# Nanobody variants against ribosomal protein uS8

The target is uS8z/uS8w, a protein of the eukaryotic small ribosomal subunit.

Target sequence: MVRISVLNDALKSMYNAEKRGKRQVMIRPSSKVIIKFLIVMQKHGYIGEFEYVDDHRSGKIVVELNGRLNKCGVISPRFDVGVKEIEGWTARLLPSRQFGYIVLTTSAGIMDHEEARRKNVGGKVLGFFY

Starting nanobody: QVQLQESGGGLVQAGGSLRLSCTTSGFTSNLLILSWFRQAPGEEREFVGAIALFIGKTDYADSVKGRFTISRDNAKNTFYLQMNSLKTEDTAVYYCAALAENPRDPGLLFQYWGQGTQVTVSS

Computed backbone of the complex, before any changes:
Amino acid sequence: MVRISVLNDALKSMYNAEKRGKRQVMIRPSSKVIIKFLIVMQKHGYIGEFEYVDDHRSGKIVVELNGRLNKCGVISPRFDVGVKEIEGWTARLLPSRQFGYIVLTTSAGIMDHEEARRKNVGGKVLGFFY
Amino acid sequence: QVQLQESGGGLVQAGGSLRLSCTTSGFTSNLLILSWFRQAPGEEREFVGAIALFIGKTDYADSVKGRFTISRDNAKNTFYLQMNSLKTEDTAVYYCAALAENPRDPGLLFQYWGQGTQVTVSS
Repeated sequence: MVRISVLNDALKSMYNAEKRGKRQVMIRPSSKVIIKFLIVMQKHGYIGEFEYVDDHRSGKIVVELNGRLNKCGVISPRFDVGVKEIEGWTARLLPSRQFGYIVLTTSAGIMDHEEARRKNVGGKVLGFFY
Repeated sequence: QVQLQESGGGLVQAGGSLRLSCTTSGFTSNLLILSWFRQAPGEEREFVGAIALFIGKTDYADSVKGRFTISRDNAKNTFYLQMNSLKTEDTAVYYCAALAENPRDPGLLFQYWGQGTQVTVSS
């Protein structure tokens, strides 16, 4: 039996909607981790605007899709990754050294691997997109 | 066609050792992570340990840390779970699982499961 996480479900929904050419996708439930992951994706232009909708429960997020998301995924378990190990993960998960992003959870927050390298912080691998 | 096959389960006395094997086949793309899980009757499936194959990094559940070790056979698609100092609480069906790209839809990662092998630890 596969363990399902809310982040994994959110990313799969976005990928499937993007592949089908949809302009929007609704993600429920919302979580802080999902929102922070989306911020990194939006920062790099892989999704458009997104809006949190308070439904007085766990919330939902409407995400605009712009056709730029080719792949995304969650890595489980969350392996520890030091700054020097980031290269190995990018080489395996991303299509090239200059395309796509690894998302890490660090003591300084959720960020992409380029920011983690600049801040010289390690963390745990959360997922990727490109 | 992707397949995982566990072997090496059986009956062992508490304090003893057992080595499980997981043979992988049909993975045309690279495996990312190989994991071991276990499930006792009436319990939810629980994480035991995993290895990130491209860097050899391992992670273990606290309940087995120091007693169980994951390893890989060089140049082969076989992975091992070495279980030492076994306890009756370790009795379960043990599964290997692989995180890999889906050959039919390479934009997605899938977790593939083996059939399981029974481990019984008697006192």

The site on the target includes a helix bearing Glu85, Trp89 and Arg92, a loop with Pro77 and Phe79, and strand residues such as Lys71 and Phe128. Numbering runs sequentially along each chain, without an antibody scheme. All structures and binding changes here are computational predictions, not observations. Each variant is built from and compared with the baseline, the best design so far.

## 1. I55E + D59N

In the binder's CDR2, Ile55 rests on target Trp89 and Asp59 on target Phe79. What happens when the first gains a negative charge and the second loses one?

Result: The pair is expected to reduce affinity greatly, so the starting design remains the baseline. No reliable binding geometry emerges. A carboxylate may suit the tryptophan surface poorly, but the two effects cannot be separated.

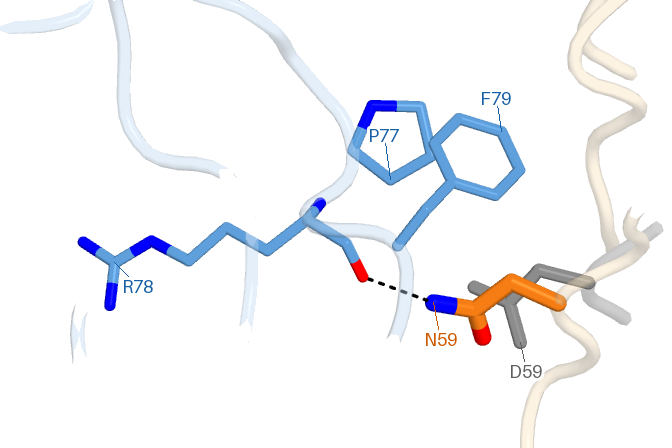
D59N is shown with the old side chain in gray, the new one in orange, and target Pro77, Arg78 and Phe79 in blue. Each close-up shows one of several predicted models, with close polar atoms joined by dashes; a bond that most other predictions lack is treated as absent in the text.

## 2. A52L + R104E

Ala52 in CDR2 touches target Phe79 and Trp89, while Arg104 in CDR3 has no lasting contact. How do added bulk and a reversed charge fare together?

Result: They are expected to enhance affinity, and both enter the baseline. Leu52 meets the same aromatic rings, probably filling the space more fully, and Glu104 makes a backbone hydrogen bond to target Lys71. The binder shifts, giving up some CDR2 contacts while its Glu101 gains a salt bridge and Asn102 a backbone hydrogen bond with target Arg92.

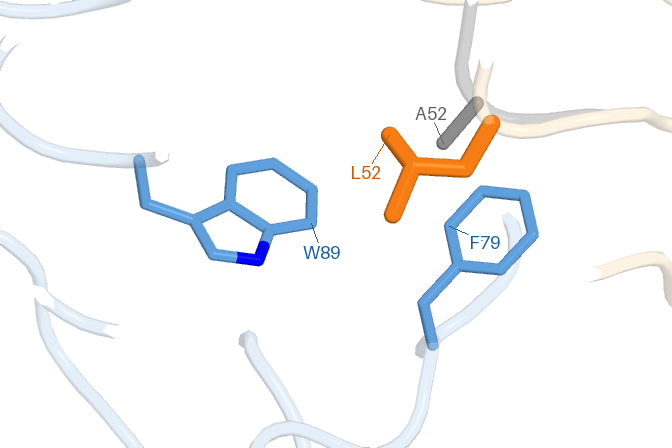
A52L is shown with target Phe79 and Trp89.

## 3. L32I

Leu32 in CDR1 lies against target Arg92. Does moving its branch point matter?

Result: Isoleucine is expected to reduce affinity, so Leu32 stays. Ile32 still touches Arg92, leaving the loss unexplained by contacts. Branching nearer the backbone may fit the loop less well.

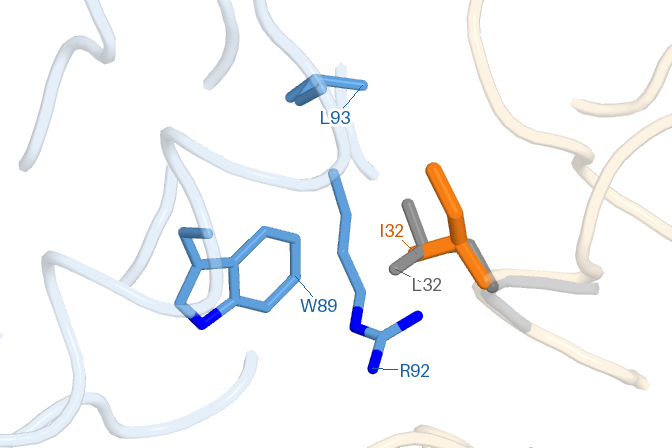
L32I is shown with target Trp89, Arg92 and Leu93.

## 4. A50L

Ala50 in CDR2 sits against target Pro77. What does a larger hydrophobic side chain do here?

Result: A large reduction in affinity is expected, and Ala50 is kept. The variant cannot be placed on the target with confidence. The proline ring probably leaves room for little more than a methyl group.

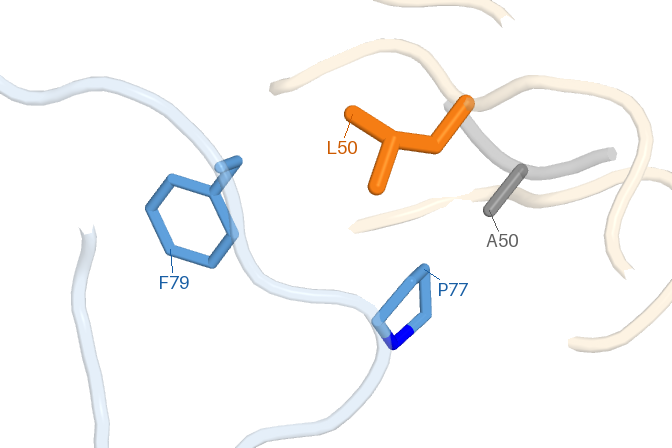
A50L is shown with target Pro77 and Phe79.

## 5. I33L + E101S

Ile33 in CDR1 contacts target Phe79, and Glu101 in CDR3 lies along target Arg92 in a salt bridge. What follows from an isomer at one position and a short, neutral residue at the other?

Result: This variant is expected to reduce affinity sharply and is set aside. Its binding mode is uncertain. Serine cannot form the salt bridge, and leucine may fit the ring differently, so either could contribute.

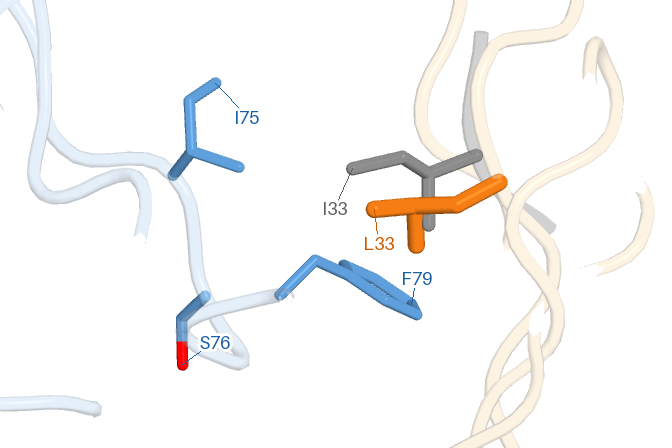
I33L is shown with target Ile75, Ser76 and Phe79.

## 6. F54G + I55H + L109I

In CDR2, Phe54 covers target Gly88, Trp89 and Arg92, and Ile55 now touches target Glu85. Leu109 in CDR3 meets target Val74 and Ser76. What is the effect of replacing all three?

Result: The combination is expected to reduce affinity greatly, and the baseline stands. No dependable complex is predicted. Removing the aromatic ring that covers the target helix is a plausible cause, though it is not tested alone.

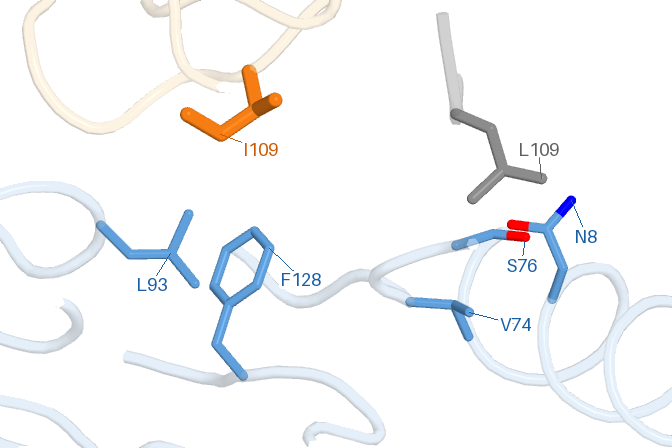
L109I, with the variant laid onto the earlier pose, is shown with target Asn8, Val74 and Ser76.

## 7. I55K

The binder's Ile55 leans on target Glu85. How does a positive charge fare beside this acid?

Result: Lysine is expected to reduce affinity markedly and is not kept. Yet Lys55 forms a salt bridge with Glu85 and a hydrogen bond to the backbone of target Asp80. These may not repay the cost of stripping water from the charge, especially as binder Lys57 already engages both partners.

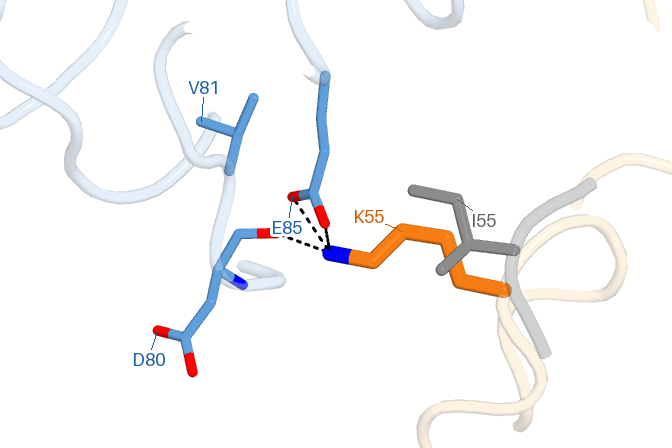
I55K is shown with target Asp80, Val81 and Glu85.

## 8. K57D + P103M + P106V

Lys57 in CDR2 pairs with target Glu85 and bonds to the Asp80 backbone. In CDR3, Pro103 touches target Leu93 and makes a backbone hydrogen bond to Lys71, while Pro106 nestles among target Tyr15, Lys71, Cys72 and Phe128. What if the charge is reversed and both prolines are replaced?

Result: Affinity is expected to fall steeply, so none is retained. The binder shifts, Asp57 sits near the like-charged Glu85, and Met103 and Val106 only graze Lys71. Binder Ala50 and Leu52 lose touch with target Pro77 and Trp89, respectively. Charge repulsion and a looser CDR3 could both contribute.

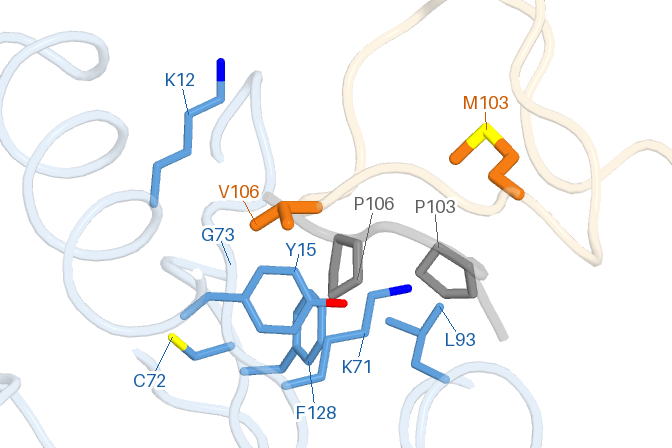
P106V and P103M are shown with target Tyr15, Lys71, Cys72, Leu93 and Phe128.

## 9. L32I + L52A + E104R

Binder Leu32 touches target Arg92, Leu52 meets target Phe79 and Trp89, and Glu104 has a backbone hydrogen bond to target Lys71. How does L32I fare with the starting residues restored at 52 and 104?

Result: The trio is expected to reduce affinity, leaving the baseline as it is. Ile32 and Ala52 keep the same partners, while Arg104 finds no stable one. The loss is consistent with variants 2 and 3.

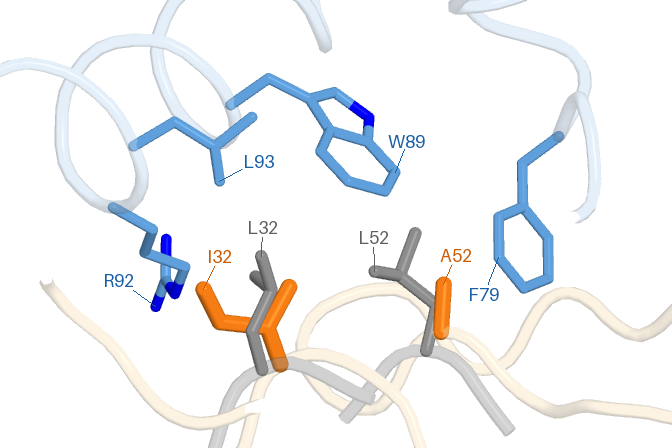
L32I and L52A are shown with target Phe79, Trp89, Arg92 and Leu93.

## 10. I55L

Ile55 in CDR2 contacts target Glu85. What comes of changing its shape while keeping it nonpolar?

Result: Leucine is expected to enhance affinity and joins the baseline. Leu55 also touches Glu85, so no new partner explains the gain. Its shape may simply sit more comfortably against the helix.

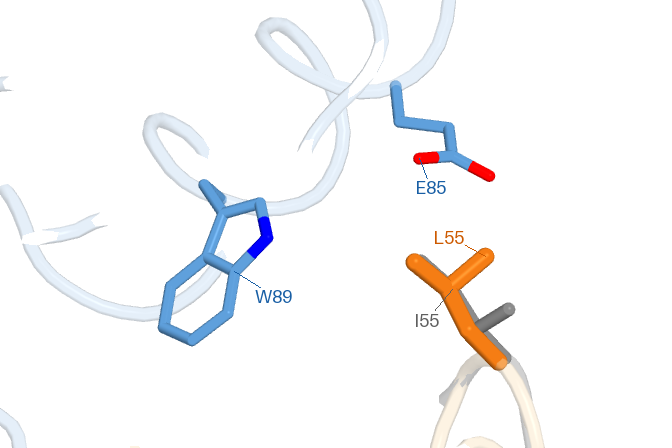
I55L is shown with target Glu85 and Trp89.

## 11. L52A

The binder's Leu52 rests against target Phe79 and Trp89. What happens when it alone is shortened?

Result: This substitution is expected to reduce affinity greatly, so Leu52 stays. Alanine still reaches both rings, but the binder shifts, and its Leu55, Asp59 and Glu101 lose their packing against target Glu85, Pro77 and Arg92, respectively. Although other CDR2 contacts form, leucine's bulk appears to support a more favorable orientation.

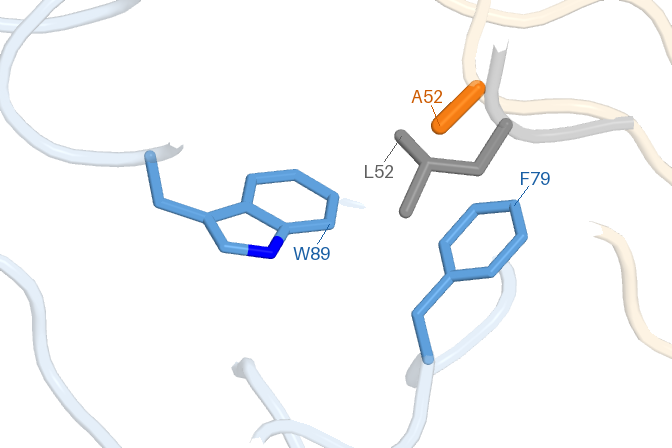
L52A is shown with target Phe79 and Trp89.

## 12. E101T + G107E

In CDR3, Glu101 pairs with target Arg92, and Gly107 skims target Asn8, Lys12 and Cys72. What does relocating the negative charge do?

Result: The move is expected to reduce affinity and is not adopted. Thr101 has no persistent contact, while Glu107 makes a backbone hydrogen bond to target Tyr130. The binder shifts, its Asn102 releasing Arg92 and its Pro106 leaving target Tyr15 and Lys71. The weaker hold on Arg92 may outweigh the new bond.

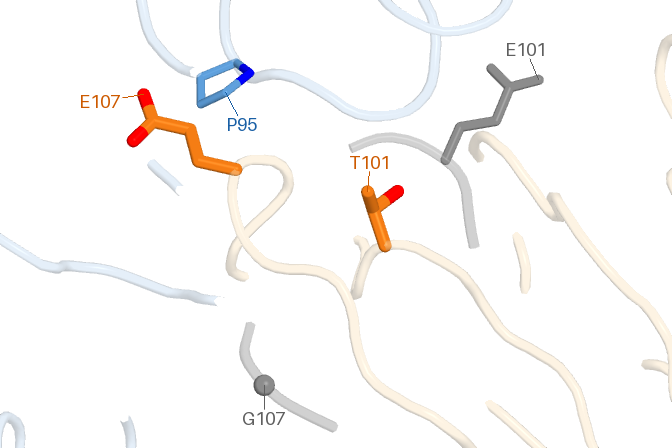
G107E and E101T are shown with target Pro95, the old binder laid onto the new pose.

## 13. P106L

Pro106 in CDR3 contacts target Tyr15, Lys71 and Cys72. How does leucine compare?

Result: Affinity is expected to stay about the same, and the baseline keeps proline. Leu106 only brushes Lys71, suggesting that the proline's contacts contribute little overall.

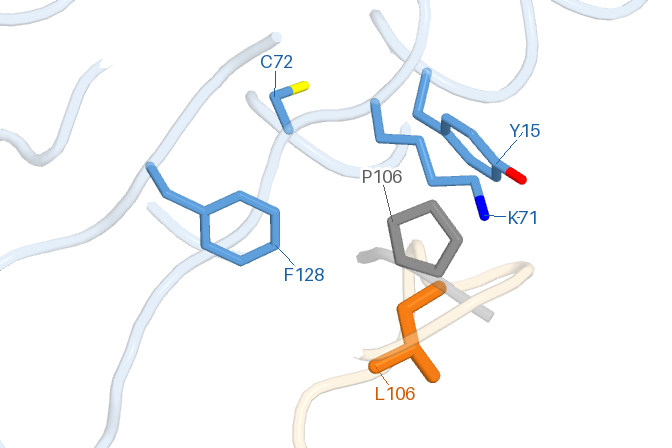
P106L is shown with target Tyr15, Lys71, Cys72 and Phe128.

## 14. I33F

Ile33 in CDR1 presses against target Phe79. What happens when it too becomes aromatic?

Result: Phenylalanine is expected to reduce affinity severely, so Ile33 remains. The variant has no trustworthy placement on the target. The space probably suits isoleucine's compact shape, which would also fit variant 5.

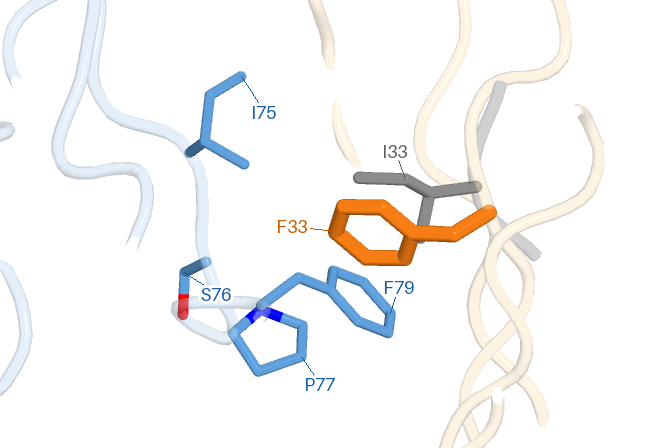
I33F is shown with target Ile75, Ser76, Pro77 and Phe79.

## 15. D105N + L109I + F110Y

In CDR3, Asp105 now lacks a consistent partner, Leu109 touches target Val74 and Ser76, and Phe110 just reaches Ser76. What do three conservative substitutions do?

Result: Together they are expected to enhance affinity, and all enter the baseline. Asn105 lightly contacts target Tyr15, Ile109 lies against target Asn8 and Ser76, and Tyr110 hydrogen-bonds to the Ser76 backbone. The added hydroxyl is a plausible contributor, but no substitution is isolated.

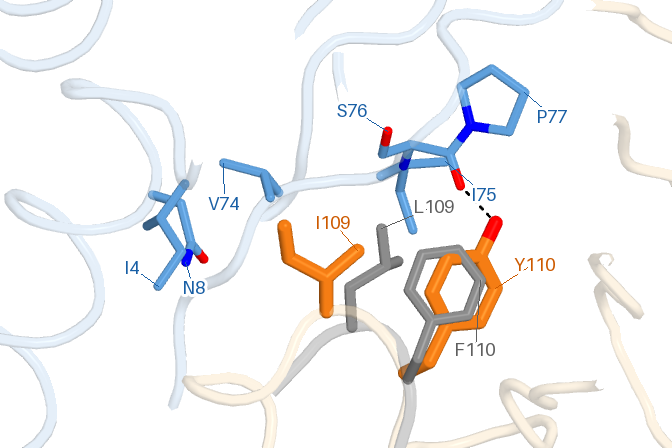
L109I and F110Y are shown with target Asn8, Val74 and Ser76.

## What this target wants from a binder

Variant 15 is the best overall. It carries A52L + I55L + R104E + D105N + L109I + F110Y, which together are expected to enhance affinity greatly over the start.

Final sequence: QVQLQESGGGLVQAGGSLRLSCTTSGFTSNLLILSWFRQAPGEEREFVGAILLFLGKTDYADSVKGRFTISRDNAKNTFYLQMNSLKTEDTAVYYCAALAENPENPGLIYQYWGQGTQVTVSS

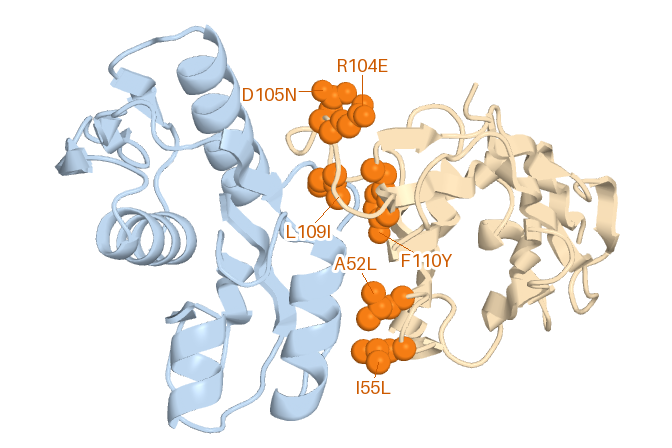
The final complex is shown with the target in pale blue, the binder in pale orange, and side chains that differ from the start as orange spheres.

The predictions favor a closely fitted hydrophobic surface over target Pro77, Phe79 and Trp89. On the binder, that means a small Ala50, a compact Ile33, a bulkier Leu52 and probably an aromatic Phe54, with leucine preferred to isoleucine at 32 and 55.

Around this core, the favored designs pair binder Lys57 with target Glu85 and binder Glu101 with target Arg92. CDR3 adds backbone hydrogen bonds to target Lys71 and Arg92, and its Tyr110 bonds to target Ser76, though these polar features are tested only in combinations. Binder position 106 tolerates leucine.

The predictions argue against enlarging binder residues 33 or 50, shrinking 52, placing lysine at 55 and, less certainly, breaking the salt bridges at 57 and 101.